# Editing an antibody Fv against UPF0225 protein EBB59_09600

The target is UPF0225 protein EBB59_09600, from Gammaproteobacteria.

Target sequence: MKAETCPCDRARAYADCCGRLHAGAPAADAEALMRSRYSAYVLGAEDYLRASWHPSTRPQGPLLEALTRLKWLRLKVLAHRRCDDDHAEVEFVARYLDNGRHRQLRENSRFRREAGRWYYVDGDIG

Starting Fv, numbered sequentially along each chain: VH: QVQLVQSGAEVKKPGSSVKVSCKASGGTFSNSEIHWVRQAPGQGLEWMGGIAVSEGTTDYNQRFKGRVTITADESTSTAYMELSSLRSEDTAVYYCARAIYDEWDFEYSEYWGQGTLVTVSS VL: DIVMTQTPLSLSVTPGQPASISCRSSQSLVSYMISPQRHWYLQKPGQSPQLLIYFASDRASGVPDRFSGSGSGTDFTLKISRVEAEDVGVYYCMQDFGNSATFGQGTKLEIK

Computed backbone of the complex, before any changes:
Amino acid sequence: MKAETCPCDRARAYADCCGRLHAGAPAADAEALMRSRYSAYVLGAEDYLRASWHPSTRPQGPLLEALTRLKWLRLKVLAHRRCDDDHAEVEFVARYLDNGRHRQLRENSRFRREAGRWYYVDGDIG
Amino acid sequence: QVQLVQSGAEVKKPGSSVKVSCKASGGTFSNSEIHWVRQAPGQGLEWMGGIAVSEGTTDYNQRFKGRVTITADESTSTAYMELSSLRSEDTAVYYCARAIYDEWDFEYSEYWGQGTLVTVSS
Amino acid sequence: DIVMTQTPLSLSVTPGQPASISCRSSQSLVSYMISPQRHWYLQKPGQSPQLLIYFASDRASGVPDRFSGSGSGTDFTLKISRVEAEDVGVYYCMQDFGNSATFGQGTKLEIK
């Protein structure tokens, strides 16, 4: 495993970036959580994805089966909007390869903070 | 500057095959996806298939039921589309299109050839 | 099979007035985190198609900012804030579901 760079940001080491959150540190804001969830998708960290998903919207069953063939290339955060102290939105775009073909995911994701921790709620996929 | 130049118009008989070429200039050919789209007279656009040049991976529109073969030759920077078992309904202008993804800037560029008229008549 | 329904099929617009073209897909979701890629094209009379909008809302290089795209789910829209004479042609939406792509039937735009 190549653990030097973080999937969410090539300029940062994983251990000092999303790795801290994957090890249990709370996200400082919704953008940090969103980045850590992207890194969890890249690394196949399904337990982290469930734990960071708000219980009211958390899917049942496997999260990663259809995604294992994808090769994630790069993440770009487009906007971070803080609606209030406990609600935020983060818009991002991610590029990936599916069977050699370039594809893009764009989502405006909604987040809620409860008991000092941020959770992913849902999003609008464009 | 990226340009795509297609082979010239062709007249074919039913039951034969046609192979249309698409020569790319400018940029790095291997970083491309090449797609083929046709347009029958007075009709809309129909996607036929595509190839990811560097991987050689192809995908085809199932409506053609295996009659389409798409290939690329990196040494000549040329993509090809071959349509077999031609019918009169295959009379159309055939376009190639080149998709280029810049993963650093998240930019996407798409360039189209001039089109190749293929007429299928007895 | 995914059906792409484009409305209207023709438009006649006075120069300087806005125009709006809608596209509806019969399917909005392929799988978790995988969405269709959505593009808009213009084919001017006698020309090859040209990309206007890619990934639903991003303008292609050289496309004027009076063109904008938006939408989510099954519906997406192309808007022209002020139609000009050079905008004449047939507009197509397109949706790419990975290993397949489908164009809408086209919208012919004419100047009134």

All structures and outcomes here are model predictions, and none comes from an experiment.

## 1. VH T57L and VL I34M/R38S

With VH T57L and VL I34M/R38S, computed binding goes down. VH L57 gives up threonine's contact with target N99, and VL M34 leaves the hydrophobic target L67 for R103. Nearby, VL Q37 loses its hold on target R103 and Q104, while VL position 38 makes no lasting contact either way. These losses may outweigh the backbone hydrogen bonds gained elsewhere. The starting design remains the incumbent.

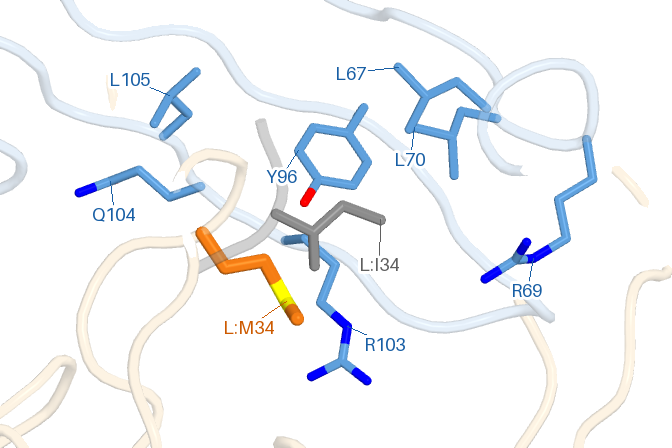
VL I34M near target L67 and R103, with the old side chain gray, the new one orange and target residues blue. These views use one predicted model apiece and draw its polar contacts as dashes; only those that persist from model to model count as bonds in the text.

## 2. VH E33M/Y101W and VL D58P

Computed binding drops with VH E33M/Y101W and VL D58P. Both new VH side chains still rest against the target, but neither keeps its predecessor's hydrogen bond to the target H102 backbone. Proline also removes the salt bridge from VL D58 to target R106. Packing alone seems a poor substitute for these polar links.

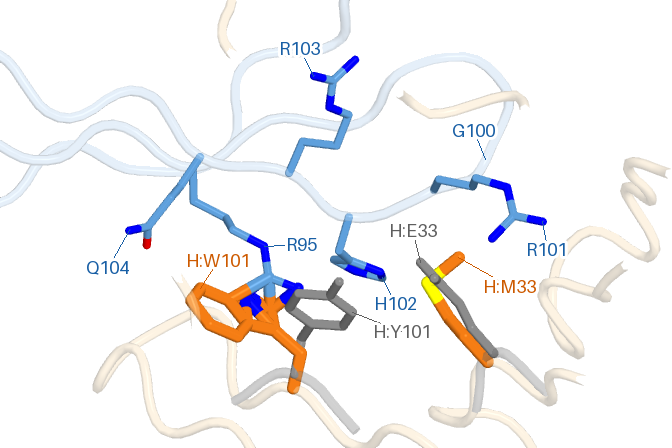
VH Y101W and E33M beside target R95, R101 and H102.

## 3. VH F106L and VL S31I/R38Q

Combining VH F106L with VL S31I/R38Q sends computed binding sharply down. In the incumbent, VH F106 lies across target strand residues including R74, K76, V93 and R95, while neither VL position touches the target consistently. The variant cannot be placed reliably on the target, so its contacts offer no explanation.

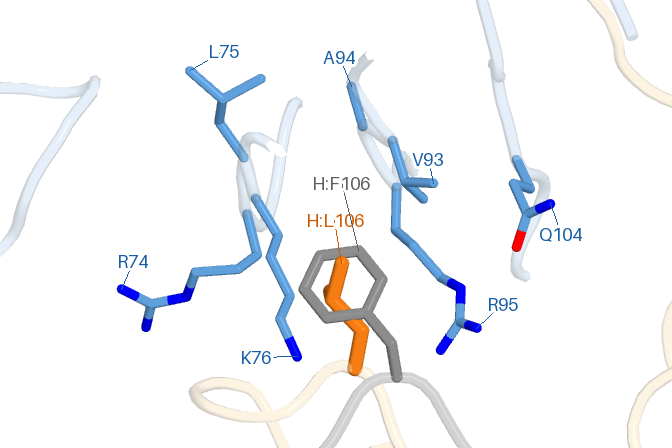
VH F106L with target R74, K76, V93 and R95.

## 4. VH E103F and VL M33F/Q37I

VH E103F and VL M33F/Q37I leave computed binding about level. VH F103 settles against target L73, and VL F33 adds target W72 to the hydrophobic patch that methionine already covers. However, VL I37 cannot make glutamine's hydrogen bond to target Q104, and the Fv shifts, losing hydrogen bonds to target H102 and R95. Gains and losses plausibly cancel, and the incumbent stays.

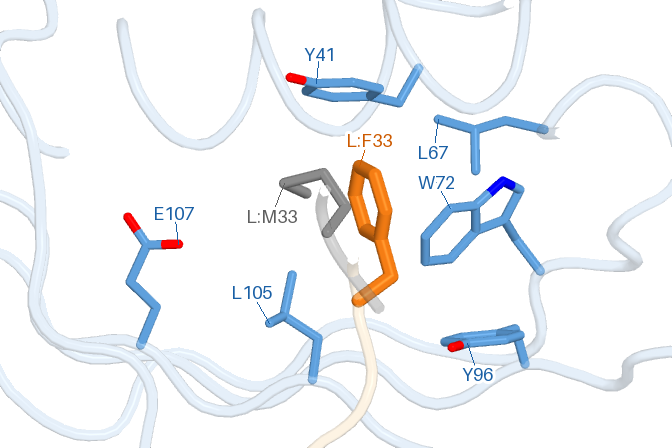
VL M33F among target Y41, L67, W72 and L105.

## 5. VH W104E/E107T and VL M33L

Computed binding goes up with VH W104E/E107T and VL M33L. Where tryptophan leans on target R10, VH E104 forms a salt bridge, a charge match that may explain the gain. VH position 107 only grazes target R95 before and after, and VL L33 keeps target Y41 and L67 but lets go of L105. All three edits pass into the new incumbent.

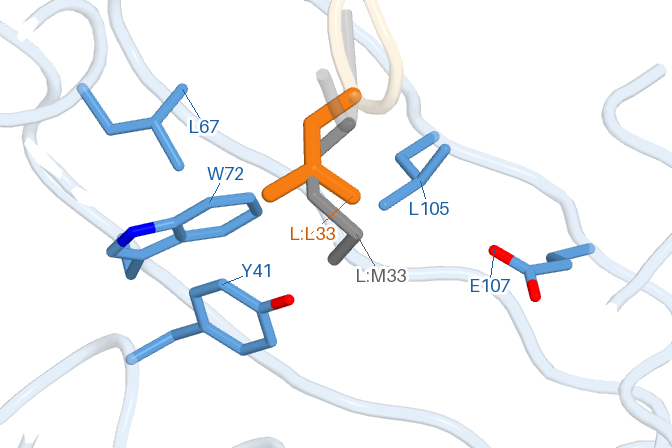
VL M33L beside target Y41, L67 and L105.

## 6. VH E33H/D59T and VL S57G

This variant carries VH E33H/D59T and VL S57G, and computed binding falls. VH T59 loses aspartate's salt bridge to target R101, and VH H33 bonds to the backbone of target G100 instead of H102. The VL edit removes only a glancing contact with target R106. Stripping acidic side chains from around target R101 is a likely cost.

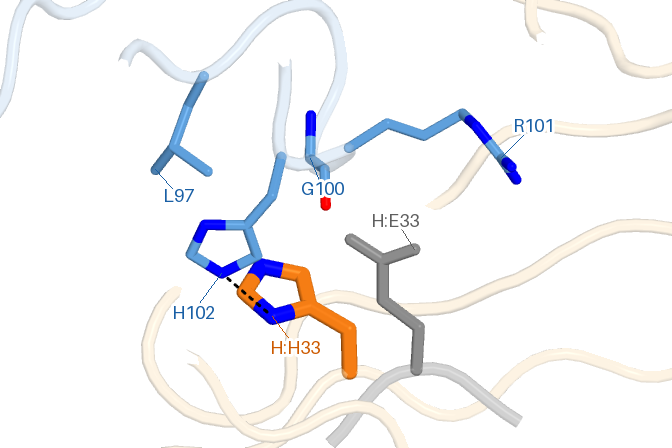
VH E33H near target G100, R101 and H102.

## 7. VH G50D/F106L and VL Y32W

Computed binding holds roughly steady with VH G50D/F106L and VL Y32W. VH D50 adds a salt bridge to target R101, and VL W32 trades target W53 for Y41, E107 and I125. The smaller VH L106 loses target V93 but keeps its backbone hydrogen bond to R95. Leucine is thus tolerated in this company, perhaps because the other edits compensate. None of the edits is kept.

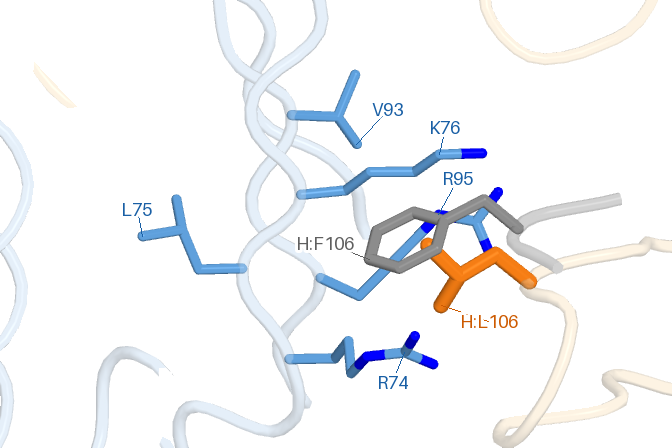
VH F106L against target R74, K76, V93 and R95.

## 8. VH E33K/Y101Q/E103L

With VH E33K/Y101Q/E103L, computed binding plunges. The incumbent's VH E33 and Y101 both bond to the target H102 backbone, and VH E103 touches target L73. No dependable pose emerges for the variant. Removing acids and introducing lysine near target R101 could cause repulsion, but that is an inference from chemistry alone.

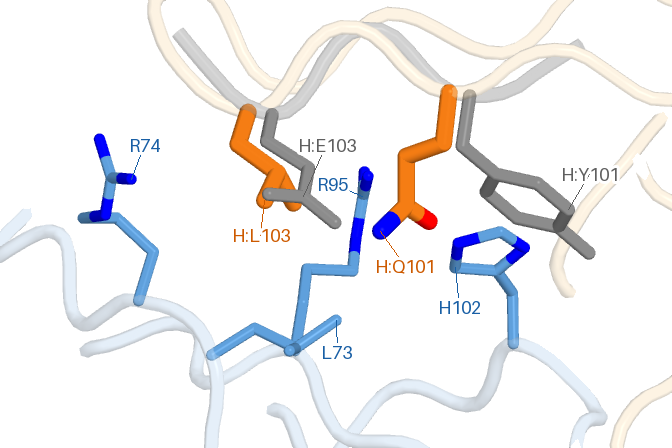
VH E103L and Y101Q with target L73, R74, R95 and H102.

## 9. VH I51L and VL G98K

VH I51L and VL G98K raise computed binding. VH L51 loses a faint contact with target R101, and VL K98 merely brushes target R69 instead of R101 and R103, so direct contacts explain little. The benefit may be indirect: new hydrogen bonds join VH E33 to target H102, the VH T58 backbone to target N99, and VL Y32 to target Y41. This variant becomes the incumbent.

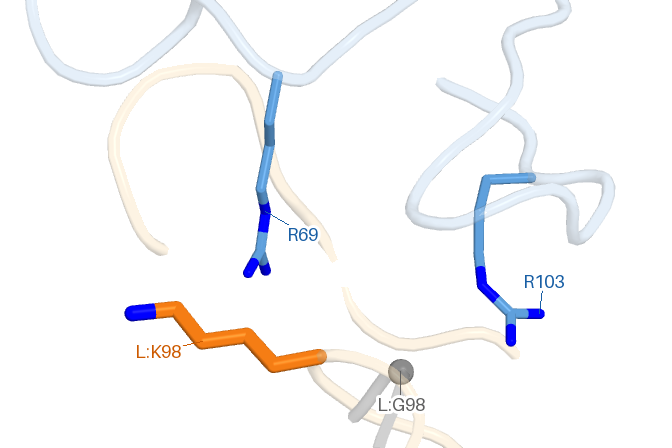
VL G98K with target R69 and R103.

## 10. VH Y101P/E103D and VL S31T

Adding VH Y101P/E103D and VL S31T moves computed binding up. VH P101 keeps touching target H102 but releases R95. VH D103, in place of a backbone bond to target R74, now makes a salt bridge with R95 and a hydrogen bond to H102. Removing the bulky tyrosine may give the short acid room, although neither edit is tested alone. VL position 31 stays off the interface, and all three edits carry forward.

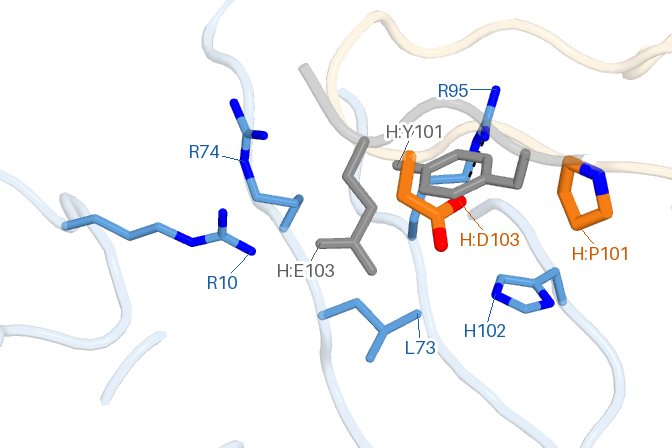
VH E103D and Y101P near target R74, R95 and H102.

## 11. VH E33D/A52V and VL L33T

Computed binding goes down with VH E33D/A52V and VL L33T. VH D33 gains a salt bridge to target R101 but loses glutamate's hydrogen bonds to H102, suggesting that reach matters alongside charge. The smaller, more polar VL T33 drops target W72 and L105, which leucine covers in the incumbent. VH V52 adds contact with target R101, while VH T57 loses target N99.

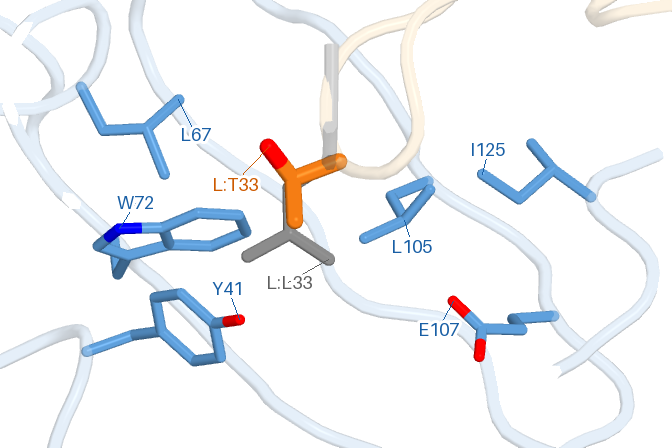
VL L33T among target Y41, L67, W72 and L105.

## 12. VH F106Y and VL L33Y/F55R

VH F106Y and VL L33Y/F55R bring a steep fall in computed binding. VH Y106 preserves the ring's packing but loses the backbone hydrogen bond to target R95. VL Y33 leaves target Y41, W72 and L105, perhaps because its hydroxyl suits that patch poorly. VL R55 loses target R95 and brings positive charge to an already basic surface. The salt bridge from VH E104 to target R10 also disappears.

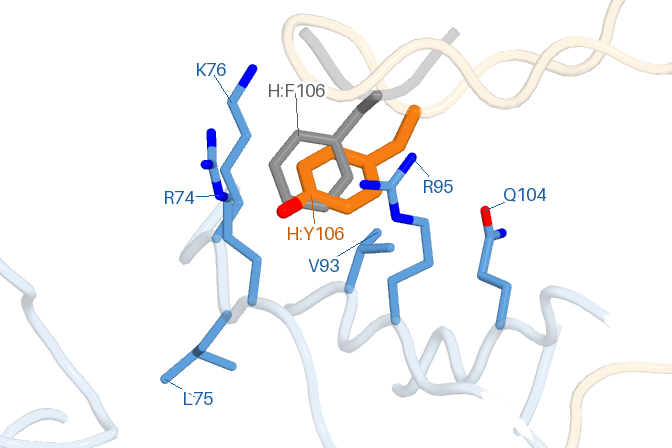
VH F106Y beside target R74, K76, V93 and R95.

## 13. VH E33T/T58E

With VH E33T/T58E, computed binding goes far down. VH T33 bonds to the target G100 backbone, abandoning glutamate's contacts with R101 and H102. VH E58 loses the backbone bond to target N99, and VH H35 separates from target R101. The polar network around this target loop appears to unravel, and an acid at VH position 58 does not rescue it.

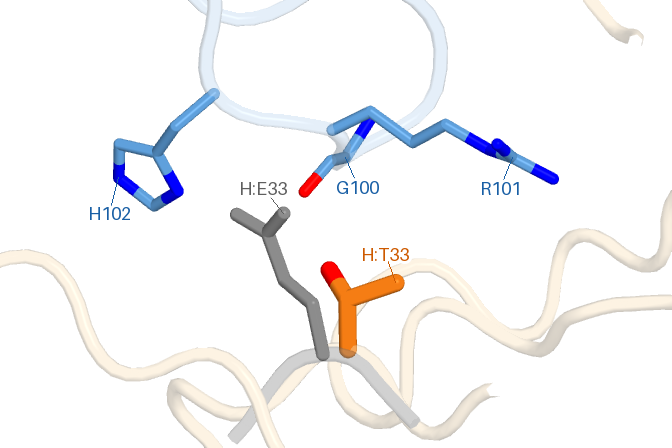
VH E33T with target G100, R101 and H102.

## 14. VH D103T/F106P and VL L33I

VH D103T/F106P and VL L33I lower computed binding. Neutral VH T103 loses the salt bridge to target R95 and the hydrogen bond to H102. VH P106 retains the backbone bond to target R95 but none of phenylalanine's packing, and VL I33 loses target Y41. Any of these losses could contribute.

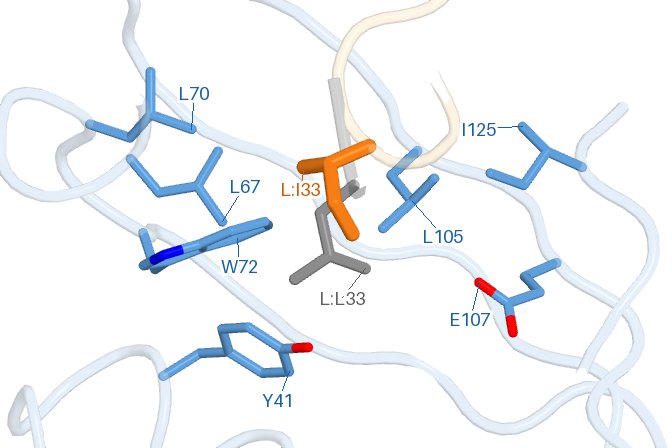
VL L33I near target Y41, L67, W72 and L105.

## What the predictions favor

The best design is variant 10, with computed binding far above the start and a confidently predicted interface. It carries VH I51L/Y101P/E103D/W104E/E107T and VL S31T/M33L/G98K.

Final Fv: VH: QVQLVQSGAEVKKPGSSVKVSCKASGGTFSNSEIHWVRQAPGQGLEWMGGLAVSEGTTDYNQRFKGRVTITADESTSTAYMELSSLRSEDTAVYYCARAIPDDEDFTYSEYWGQGTLVTVSS VL: DIVMTQTPLSLSVTPGQPASISCRSSQSLVTYLISPQRHWYLQKPGQSPQLLIYFASDRASGVPDRFSGSGSGTDFTLKISRVEAEDVGVYYCMQDFKNSATFGQGTKLEIK

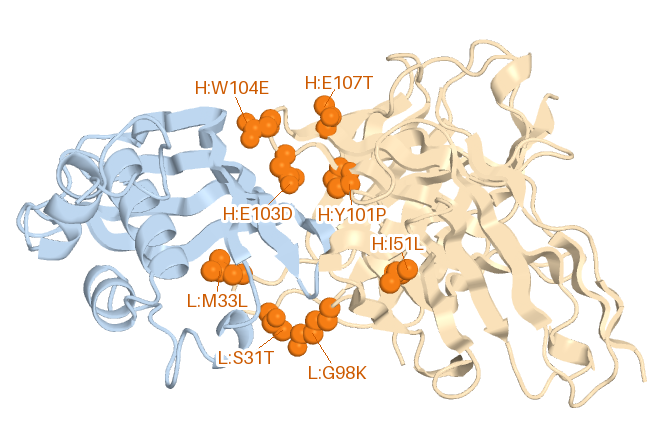
The final complex, with the target pale blue, the binder pale orange and side chains that differ from the start as orange spheres.

The predictions favor well-placed acids facing this target's arginines. VH D103 pairs with target R95, VH E104 with target R10 and R74, VH D59 with target R101, and VL D96 with target R101 and R103. Glutamate looks especially valuable at VH position 33, where it reaches target H102: every variant replacing it has lower computed binding, even the one with aspartate.

Hydrophobic anchors complement those charges. VH F106 covers target V93 and the neighboring R74, K76 and R95, while VL L33 fits against target Y41, L67, W72 and L105, flanked by VL Y32 and I34. Hydrogen bonds complete the interface, from VH T57, T58 and D59 to target N99, and from VL Q37 to the target Q104 backbone.

Because the edits come in groups, preferences at single positions remain inferences. On that footing, the predictions favor keeping the acids at VH 33, 59, 103 and 104, phenylalanine at VH 106 and leucine at VL 33. They disfavor making those anchors polar, trading hydrogen bonds for bulk, and putting positive charge at VH 33 or VL 55.